# Minibinder variants against a DUF4136 domain-containing protein

Target, a DUF4136 domain-containing protein from Opitutae: MIRIWLVAIGASLSGCLSATEYNPFVDLDAYDIVVVEDFEGPGKVGYEFAARVTRALSTAGLFSSVVRTEPDGPALRVMGKVTDYDRGNPAMRRRYGHNTGNASFAAVVRLEDYHSGDFVGVVKLKETYQVVDRRDRLHQDVDDLAERAAQDLATQLLELE

Starting binder: ESSNDSDSTQNATAAEMFREMLERRIRKAAESGDSEADRAAIEAILRAFAAFLESINDEKKRR

Predicted complex (target, then binder):
């Protein structure tokens, strides 16, 4: 049984669905601390997303601590940019309904060794609604999508360990 | 450039992050005396960037 897919170098290039790229020579177990910095984004969106990421990583339990300030020890730096924060168009959803005007959220996360600045990863996060019933068409919340994106980041990091 | 494509904006942002990390790491290597560690770090960024570029090209073909 080979759970270490790091050696699947040549075999995993075809049909790659992952939009995320990690440094294969970095072991996330080396980091006890994660520092989450503010994300770039309009208004408070970047700050609020950083807070969601902080909570998601804290809940995941992969790291001993998740902080917003200078760490005391080896740490992973998490930063990035919210690239799409779209509440959608409720009037279009109400009028047409056919997956028009849906809310969406996207971000790009940069992961670095805190002290050296060395590359650890770049993570693309994207969440949108797929409307399958009337309730979803009329009631969409972009902040729920942001929460799902933060949880997706935490899940991806857990899968790397 | 013609439409506001969320995927296009996200991909451009990711590419800029790779470029910034690469530039910074090359500049750091010019100040360092550890050429083996510098080469390995730069190669890691280049490999990831190449894989990223291939992945967005595949994404484009499937749209």
């Amino acid at each position: 049984m080979i759970r270490i897919w790091l050696v699947a170098i040549g075999a995993s290039l075809s049909g790659c669905l992952s939009a995320t790229e990690y440094n294969p020579f970095v072991d996330l177990d080396a980091y006890d601390i994660v520092v989450v910095e503010d994300f770039e984004g309009p208004g408070k969106v970047g700050y609020e997303f950083a807070a969601r990421v902080t909570r998601a990583l804290s809940t995941a339990g992969l790291f001993s601590s998740v902080v917003r300030t200078e760490p005391d020890g080896p740490a992973l730096r998490v930063m990035g940019k919210v690239t799409d924060y779209d509440r959608g168009n409720p009037a279009m959803r109400r009028r047409y309904g056919h997956n028009t005007g849906n809310a969406s959220f996207a971000a790009v996360v940069r992961l670095e060794d805190y002290h050296s600045g060395d590359f650890v990863g770049v993570v693309k996060l994207k969440e949108t609604y797929q409307v399958v019933d009337r309730r979803d068409r009329l009631h969409q919340d972009v902040d729920d999508l942001a929460e799902r994106a933060a949880q997706d980041l935490a899940t991806q990091l857990l899968e790397l360990e | 450039e013609s439409s506001n494509d969320s995927d296009s904006t996200q991909n451009a942002t990711a590419a800029e992050m790779f470029r910034e990390m690469l530039e910074r790491r090359i500049r750091k290597a010019a100040e360092s005396g550890d050429s083996e560690a510098d080469r390995a770090a730069i190669e890691a960024i280049l490999r990831a960037f190449a894989a990223f570029l291939e992945s967005i090209n595949d994404e484009k073909k499937r749209r």

None of these binders has been made or assayed; all structures and effects on binding are predictions.

## 1. A14T + R25Y

In the starting binder, the first baseline, Ala14 of helix 1 rests on target Val108, and Arg25 forms a salt bridge with target Asp118. The variant is far inferior by the score and is dropped. It has no reliable modelled pose. Losing the charge pair or crowding Val108 could each be responsible.

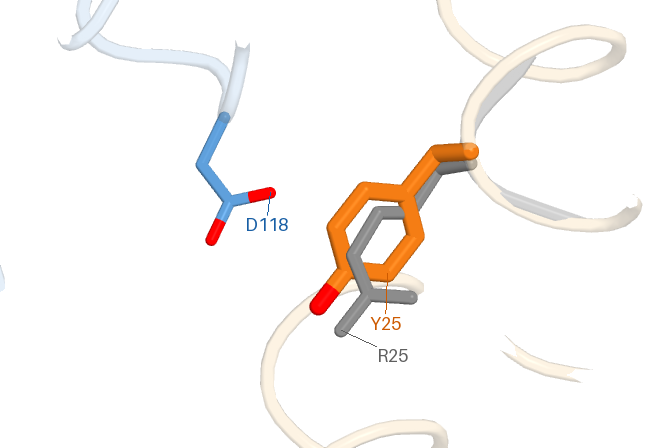
R25Y near target Asp118, overlaid on the baseline pose, with the old side chain gray, the new one orange and target residues blue. These views use one predicted model apiece and draw its polar contacts as dashes; the text goes by what most predictions agree on, which may be fewer bonds.

## 2. S8D + T13V

Binder Ser8 has no lasting target contact, while Thr13 lies against the target's strand residues Lys81, Thr83 and Val108. The pair is predicted to improve binding and becomes the baseline. Val13 keeps the same neighbors, and Asp8 stays out of contact. A methyl in place of a hydroxyl plausibly suits this largely nonpolar patch, though Asp8 may contribute indirectly.

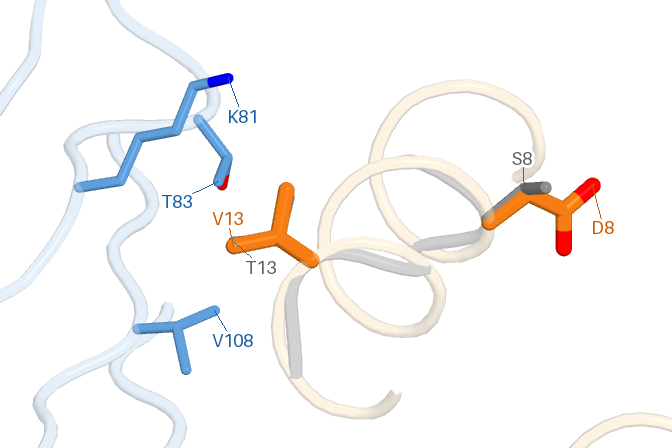
T13V and S8D, with target Lys81, Thr83 and Val108.

## 3. Q10M + A37E

Binder Gln10 hydrogen-bonds to the backbone of target Ala107 and Leu125 and leans on Lys124; Ala37, in helix 2, is off the interface. The score is essentially level, so the baseline stands. Met10 spreads over target Ala106, Val108, Lys124 and Lys126, while binder Ala14 loses Val108 and Glu37 touches nothing steadily. Nonpolar contact seems to offset the lost hydrogen bonds.

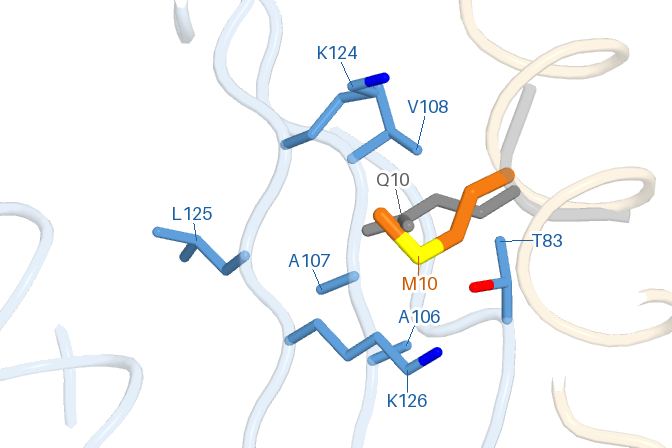
Q10M among target Ala106, Ala107, Val108 and Lys124 to Lys126.

## 4. N11I + A48V

Binder Asn11 hydrogen-bonds to target Lys124, and Ala48 of helix 2 sits on target Phe119. These changes are predicted to impair binding severely and are discarded. Ile11 has no stable partner. Val48 reaches target Glu21 as well as Phe119, but binder Ser6, Ala14 and Phe18 each lose a contact. The missing hydrogen bond or the added bulk may unsettle the fit.

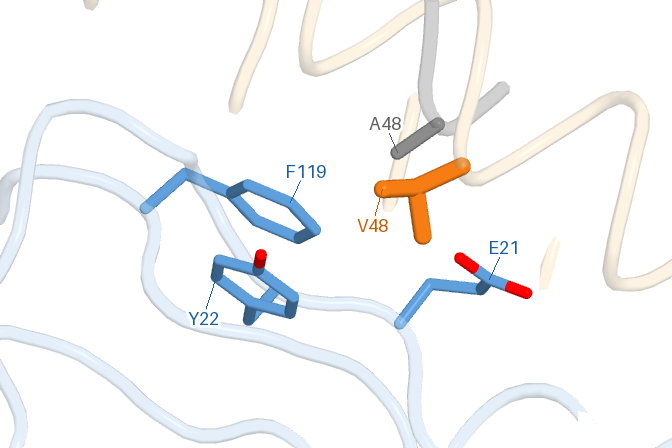
A48V beside target Glu21, Tyr22 and Phe119.

## 5. D7E + Q10Y

Binder Asp7 pairs with target Lys126, and Gln10 bonds to the backbone of the target's strands. By the score the variant is much inferior, and the baseline holds. Glu7 preserves the salt bridge, while Tyr10 contacts target Thr83, Val108, Lys124 and Lys126 without the backbone bonds. Methionine gave up those bonds too, so the rigid ring is a likelier problem, although the longer acid may also matter.

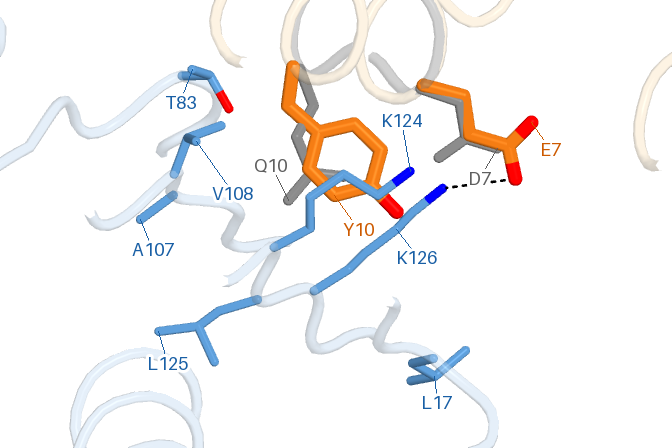
Q10Y and D7E, with target Thr83, Val108, Lys124 and Lys126.

## 6. A44E + F52R

In helix 2, binder Ala44 grazes target Asn23 and Phe119, and Phe52 rests on Ala19 in a target loop. Binding is predicted to be greatly impaired, and neither change is kept. No dependable pose emerges. Both changes put charge beside nonpolar groups, which may be costly.

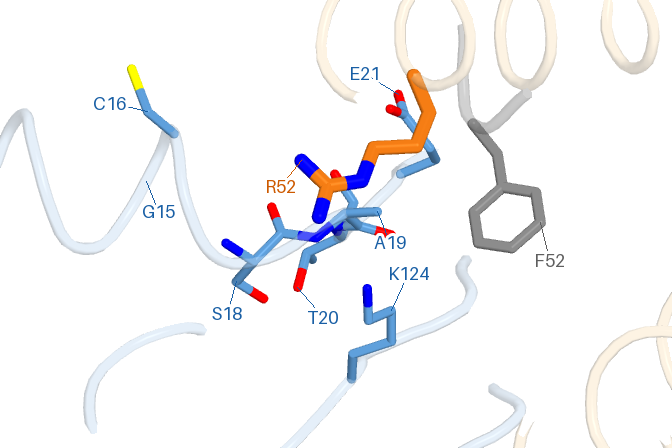
F52R overlaid on the baseline pose, near target Ala19, Glu21 and Lys124.

## 7. F52R + S55A

Binder Phe52 and Ser55 both lie against target Ala19. The variant falls far below the baseline by the score and is set aside. Its placement on the target is uncertain. Arg52 is common to this variant and the previous one, which suggests the aromatic ring matters without proving it.

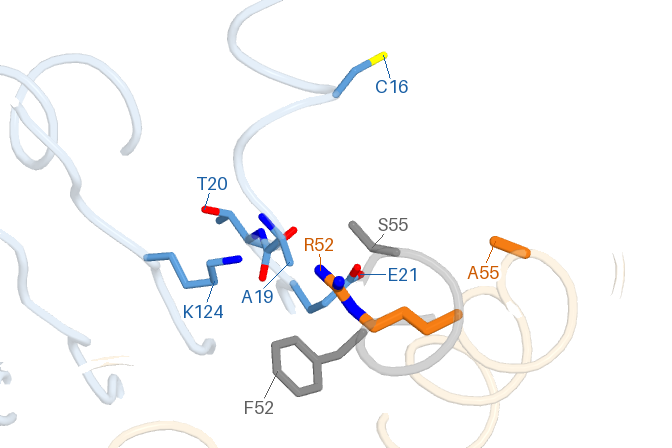
F52R and S55A overlaid on the baseline pose, near target Ala19, Thr20 and Glu21.

## 8. R25K + A51S

Binder Arg25 pairs with Asp118 in a target loop, and Ala51 only brushes target Glu21. Predicted binding hardly moves, and the baseline is retained. Lys25 keeps the salt bridge, and both Ser51 and the backbone of binder Phe52 hydrogen-bond to Glu21, but binder Lys28 loses its bridge to Asp118. Either positive side chain appears to serve at position 25.

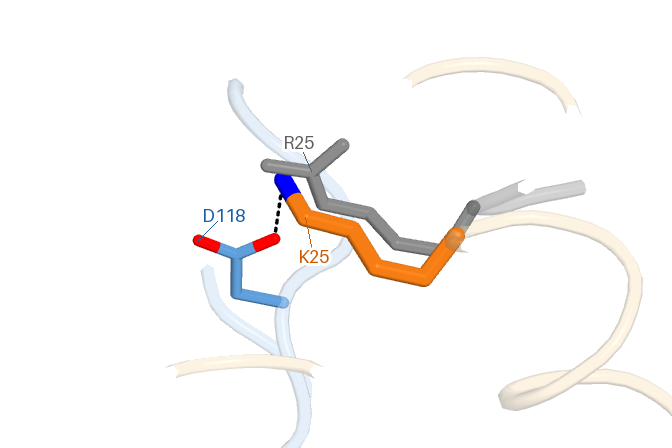
R25K beside target Asp118.

## 9. Q10Y + V13L

Binder Gln10 bonds to the backbone of target Ala107 and Leu125, while Val13 sits on Lys81, Thr83 and Val108. A large impairment of binding is predicted, so both changes are dropped. The binder adopts a different pose: Leu13 moves to target Val122, and Tyr10 reaches target Ala19 and the Glu21 backbone. The two larger side chains probably cannot fit the original arrangement.

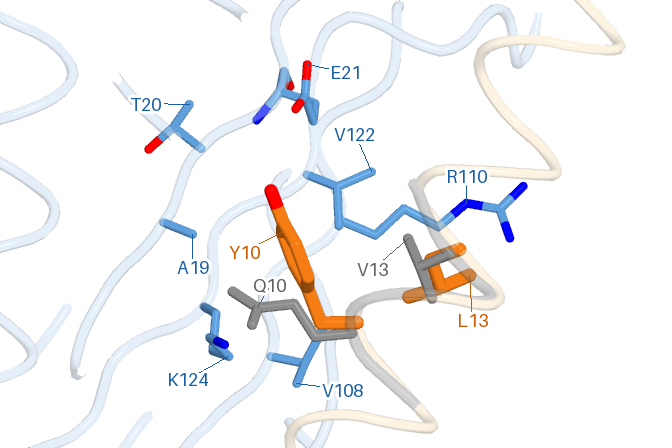
Q10Y and V13L, with the baseline binder overlaid on the new pose, near target Ala19, Glu21, Val108 and Val122.

## 10. S6I + Q10M

Binder Ser6 hydrogen-bonds to target Asp84, and Gln10 to the backbone of target Ala107 and Leu125. This variant is superior by the score and takes over as the baseline. Ile6 lies against Asp84 and Lys126 of the target, and Met10 again covers Ala106, Val108, Lys124 and Lys126. Binder Lys28 gains a bond to the target's Ser116 backbone, while Ala14 leaves Val108.

Met10 brought no gain in variant 3, so Ile6, alone or together with it, is the likely source. Even charged target residues offer methylene groups for nonpolar contact.

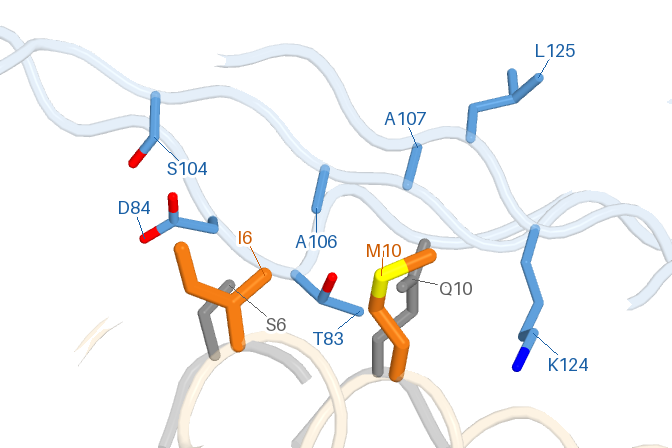
Q10M and S6I, with target Asp84, Ala106, Ala107, Lys124 and Leu125.

## 11. A48H + F52R

Binder Ala48 sits on target Phe119, and Phe52 now lies against target Glu21. The changes are predicted to impair binding sharply and are not adopted. Arg52 forms a salt bridge with Glu21, but the pose shifts and His48 meets target Pro24. Binder Ile45 loses Phe119, and Glu59 loses target Lys124. The new charge pair apparently cannot make up for the disturbed seating of helix 2.

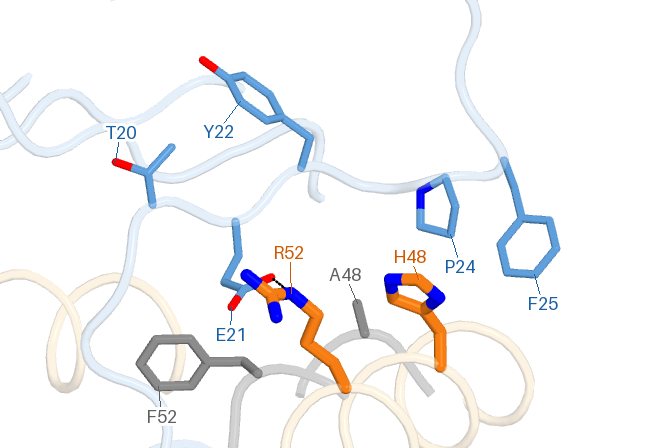
A48H and F52R, with the baseline binder overlaid on the new pose, near target Glu21, Tyr22 and Pro24.

## 12. F18D + R24Y

Binder Phe18 contacts target Glu21, Phe119 and Val122. Binder Arg24 pairs with target Glu112 and bonds to the Gly117 backbone, despite the like charge of nearby Arg110. The variant is greatly inferior by the score, leaving the baseline in place. No pose is credible. An acid likely suits neither the nonpolar patch nor Glu21, and tyrosine cannot replace a salt bridge.

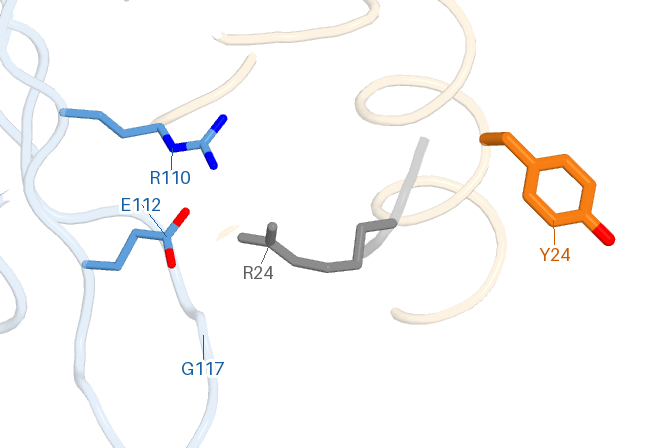
R24Y overlaid on the baseline pose, with target Arg110, Glu112 and Gly117.

## 13. A30E + A51N

Binder Ala30 is clear of the target, and Ala51 skims target Glu21. The score shows no real difference, and the baseline continues. Glu30 remains out of contact and Asn51 stays marginal, although the backbone of binder Phe52 gains a hydrogen bond to Glu21. Both positions seem peripheral enough to accept polar groups.

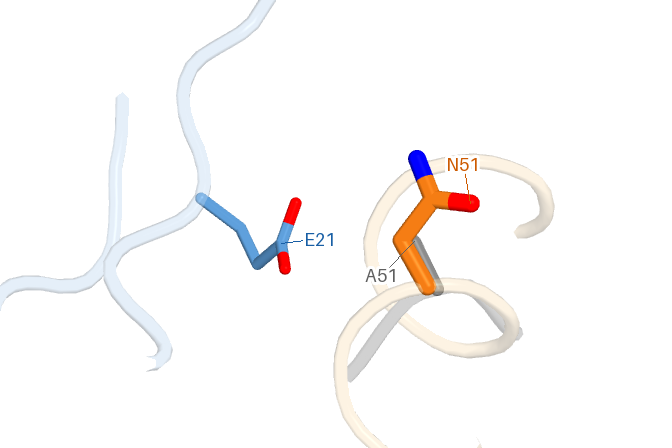
A51N beside target Glu21.

## 14. E20K + R25E

Binder Glu20 and Arg25 form salt bridges with target Arg110 and Asp118, respectively. Reversing both charges is predicted to impair binding heavily, and the variant is rejected. The model finds no trustworthy pose. In the baseline arrangement each new residue would face its own charge, so repulsion is a reasonable explanation.

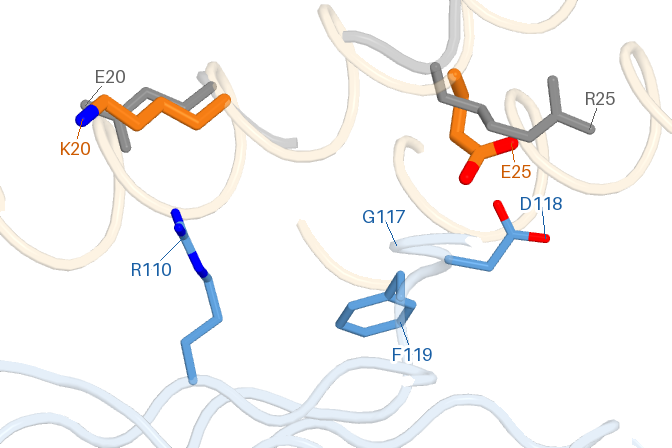
E20K and R25E overlaid on the baseline pose, with target Arg110, Gly117, Asp118 and Phe119.

## 15. S3E + R47H

Binder Ser3 hydrogen-bonds to target Lys126, while Arg47 has no regular partner on the target. Predicted binding is about the same, so neither change carries forward. Glu3 makes a salt bridge with Lys126 and a hydrogen bond to target Thr128; His47 stays uninvolved. Polar bonds at the exposed tip of a helix may gain little over bonds to water.

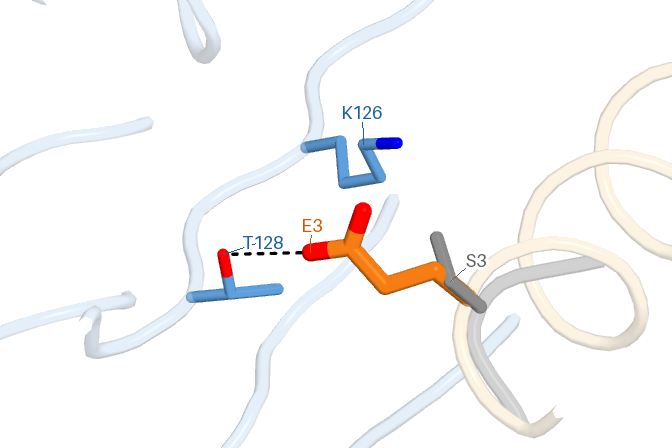
S3E with target Lys126 and Thr128.

## 16. E20D + A44L

Binder Glu20 pairs with target Arg110, and Ala44 lightly touches target Asn23 and Phe119. The variant is comparable by the score, and the baseline stays. The shorter Asp20 scarcely reaches Arg110, while Leu44 lies against target Phe25 and Phe119. Added nonpolar contact may offset the lost salt bridge, or both effects may be small.

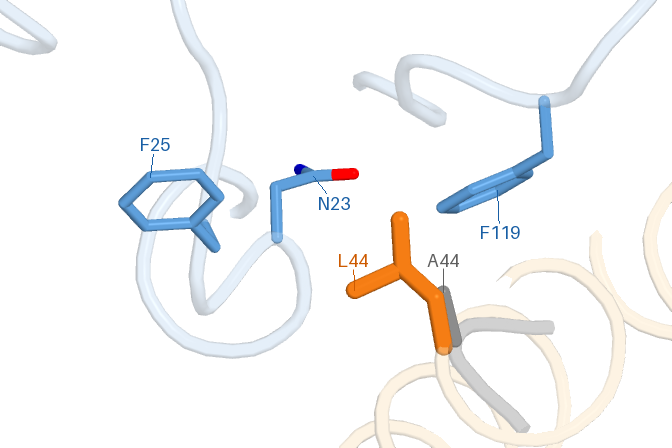
A44L with target Asn23, Phe25 and Phe119.

## 17. D7S + F18Y

Binder Asp7 pairs with target Lys126, and Phe18 touches target Glu21, Phe119 and Val122. Binding is predicted to be little affected, and the baseline is unchanged. Ser7 hydrogen-bonds to Lys126, and Tyr18 keeps Phe119 and Val122 but leaves Glu21. A neutral polar group at position 7 and either ring at 18 seem sufficient.

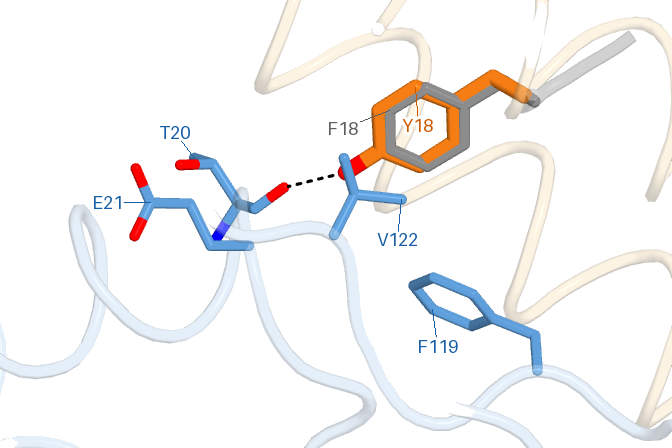
F18Y with target Thr20, Glu21, Phe119 and Val122.

## 18. I6S + F52Y

Binder Ile6 lies against target Asp84 and Lys126, and Phe52 against target Glu21. The score marks this variant as far inferior, and it is not kept. Ser6 restores the hydrogen bond to Asp84, while Tyr52 touches Glu21 and target Lys124. The result fits a useful role for Ile6, but the added hydroxyl at 52 may also cost something, and the contacts do not explain so large a drop.

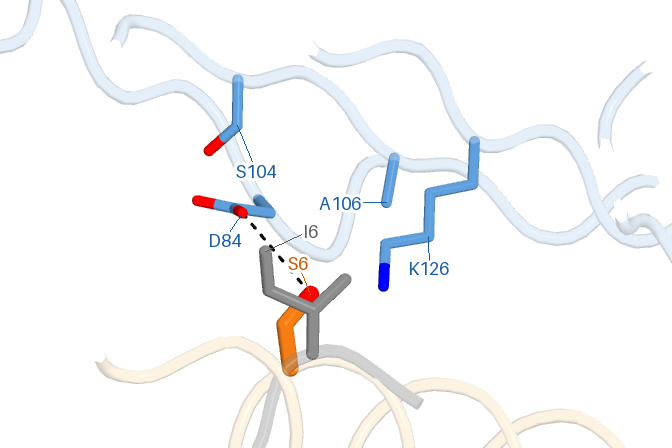
I6S with target Asp84, Ser104, Ala106 and Lys126.

## The resulting design

The best design is variant 10, which carries S6I + S8D + Q10M + T13V. It is superior to the starting binder by the score, and its interface is modelled with confidence.

Final binder: ESSNDIDDTMNAVAAEMFREMLERRIRKAAESGDSEADRAAIEAILRAFAAFLESINDEKKRR

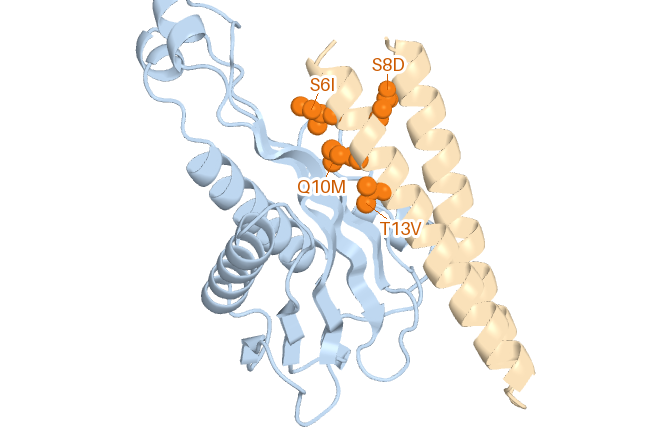
The whole final complex, with the target pale blue, the binder pale orange and side chains that differ from the start as orange spheres.

## What the predictions favor on this target

Because changes came in pairs, preferences at single positions are inferences. The predictions favor a nonpolar stripe along helix 1, laid across the target's strands: Ile6 by Asp84 and Lys126, flexible Met10 over Ala106 and Val108, and compact Val13 by Lys81 and Thr83. Binder Met17 and Met21, never varied, extend the stripe to target Arg110 and Phe119. Position 18 appears to need an aromatic ring against Phe119 and Val122.

Around this core, the predictions favor complementary polar groups. Binder Arg24 meets target Glu112, arginine or lysine at 25 meets Asp118, and an acid at 20 faces Arg110. Binder position 7 bonds to target Lys126, and Asn11 to Lys124. On helix 2, the favored arrangement keeps Ile45 and a small Ala48 on target Phe119, with Phe52 beside target Glu21.

The predictions argue against tyrosine at binder position 10, larger residues at 48, arginine at 52, acids at 18 or 44, and reversing the charges at 20 and 25. Extra polar bonds at the rim, from positions 3 or 51, bring no evident predicted gain.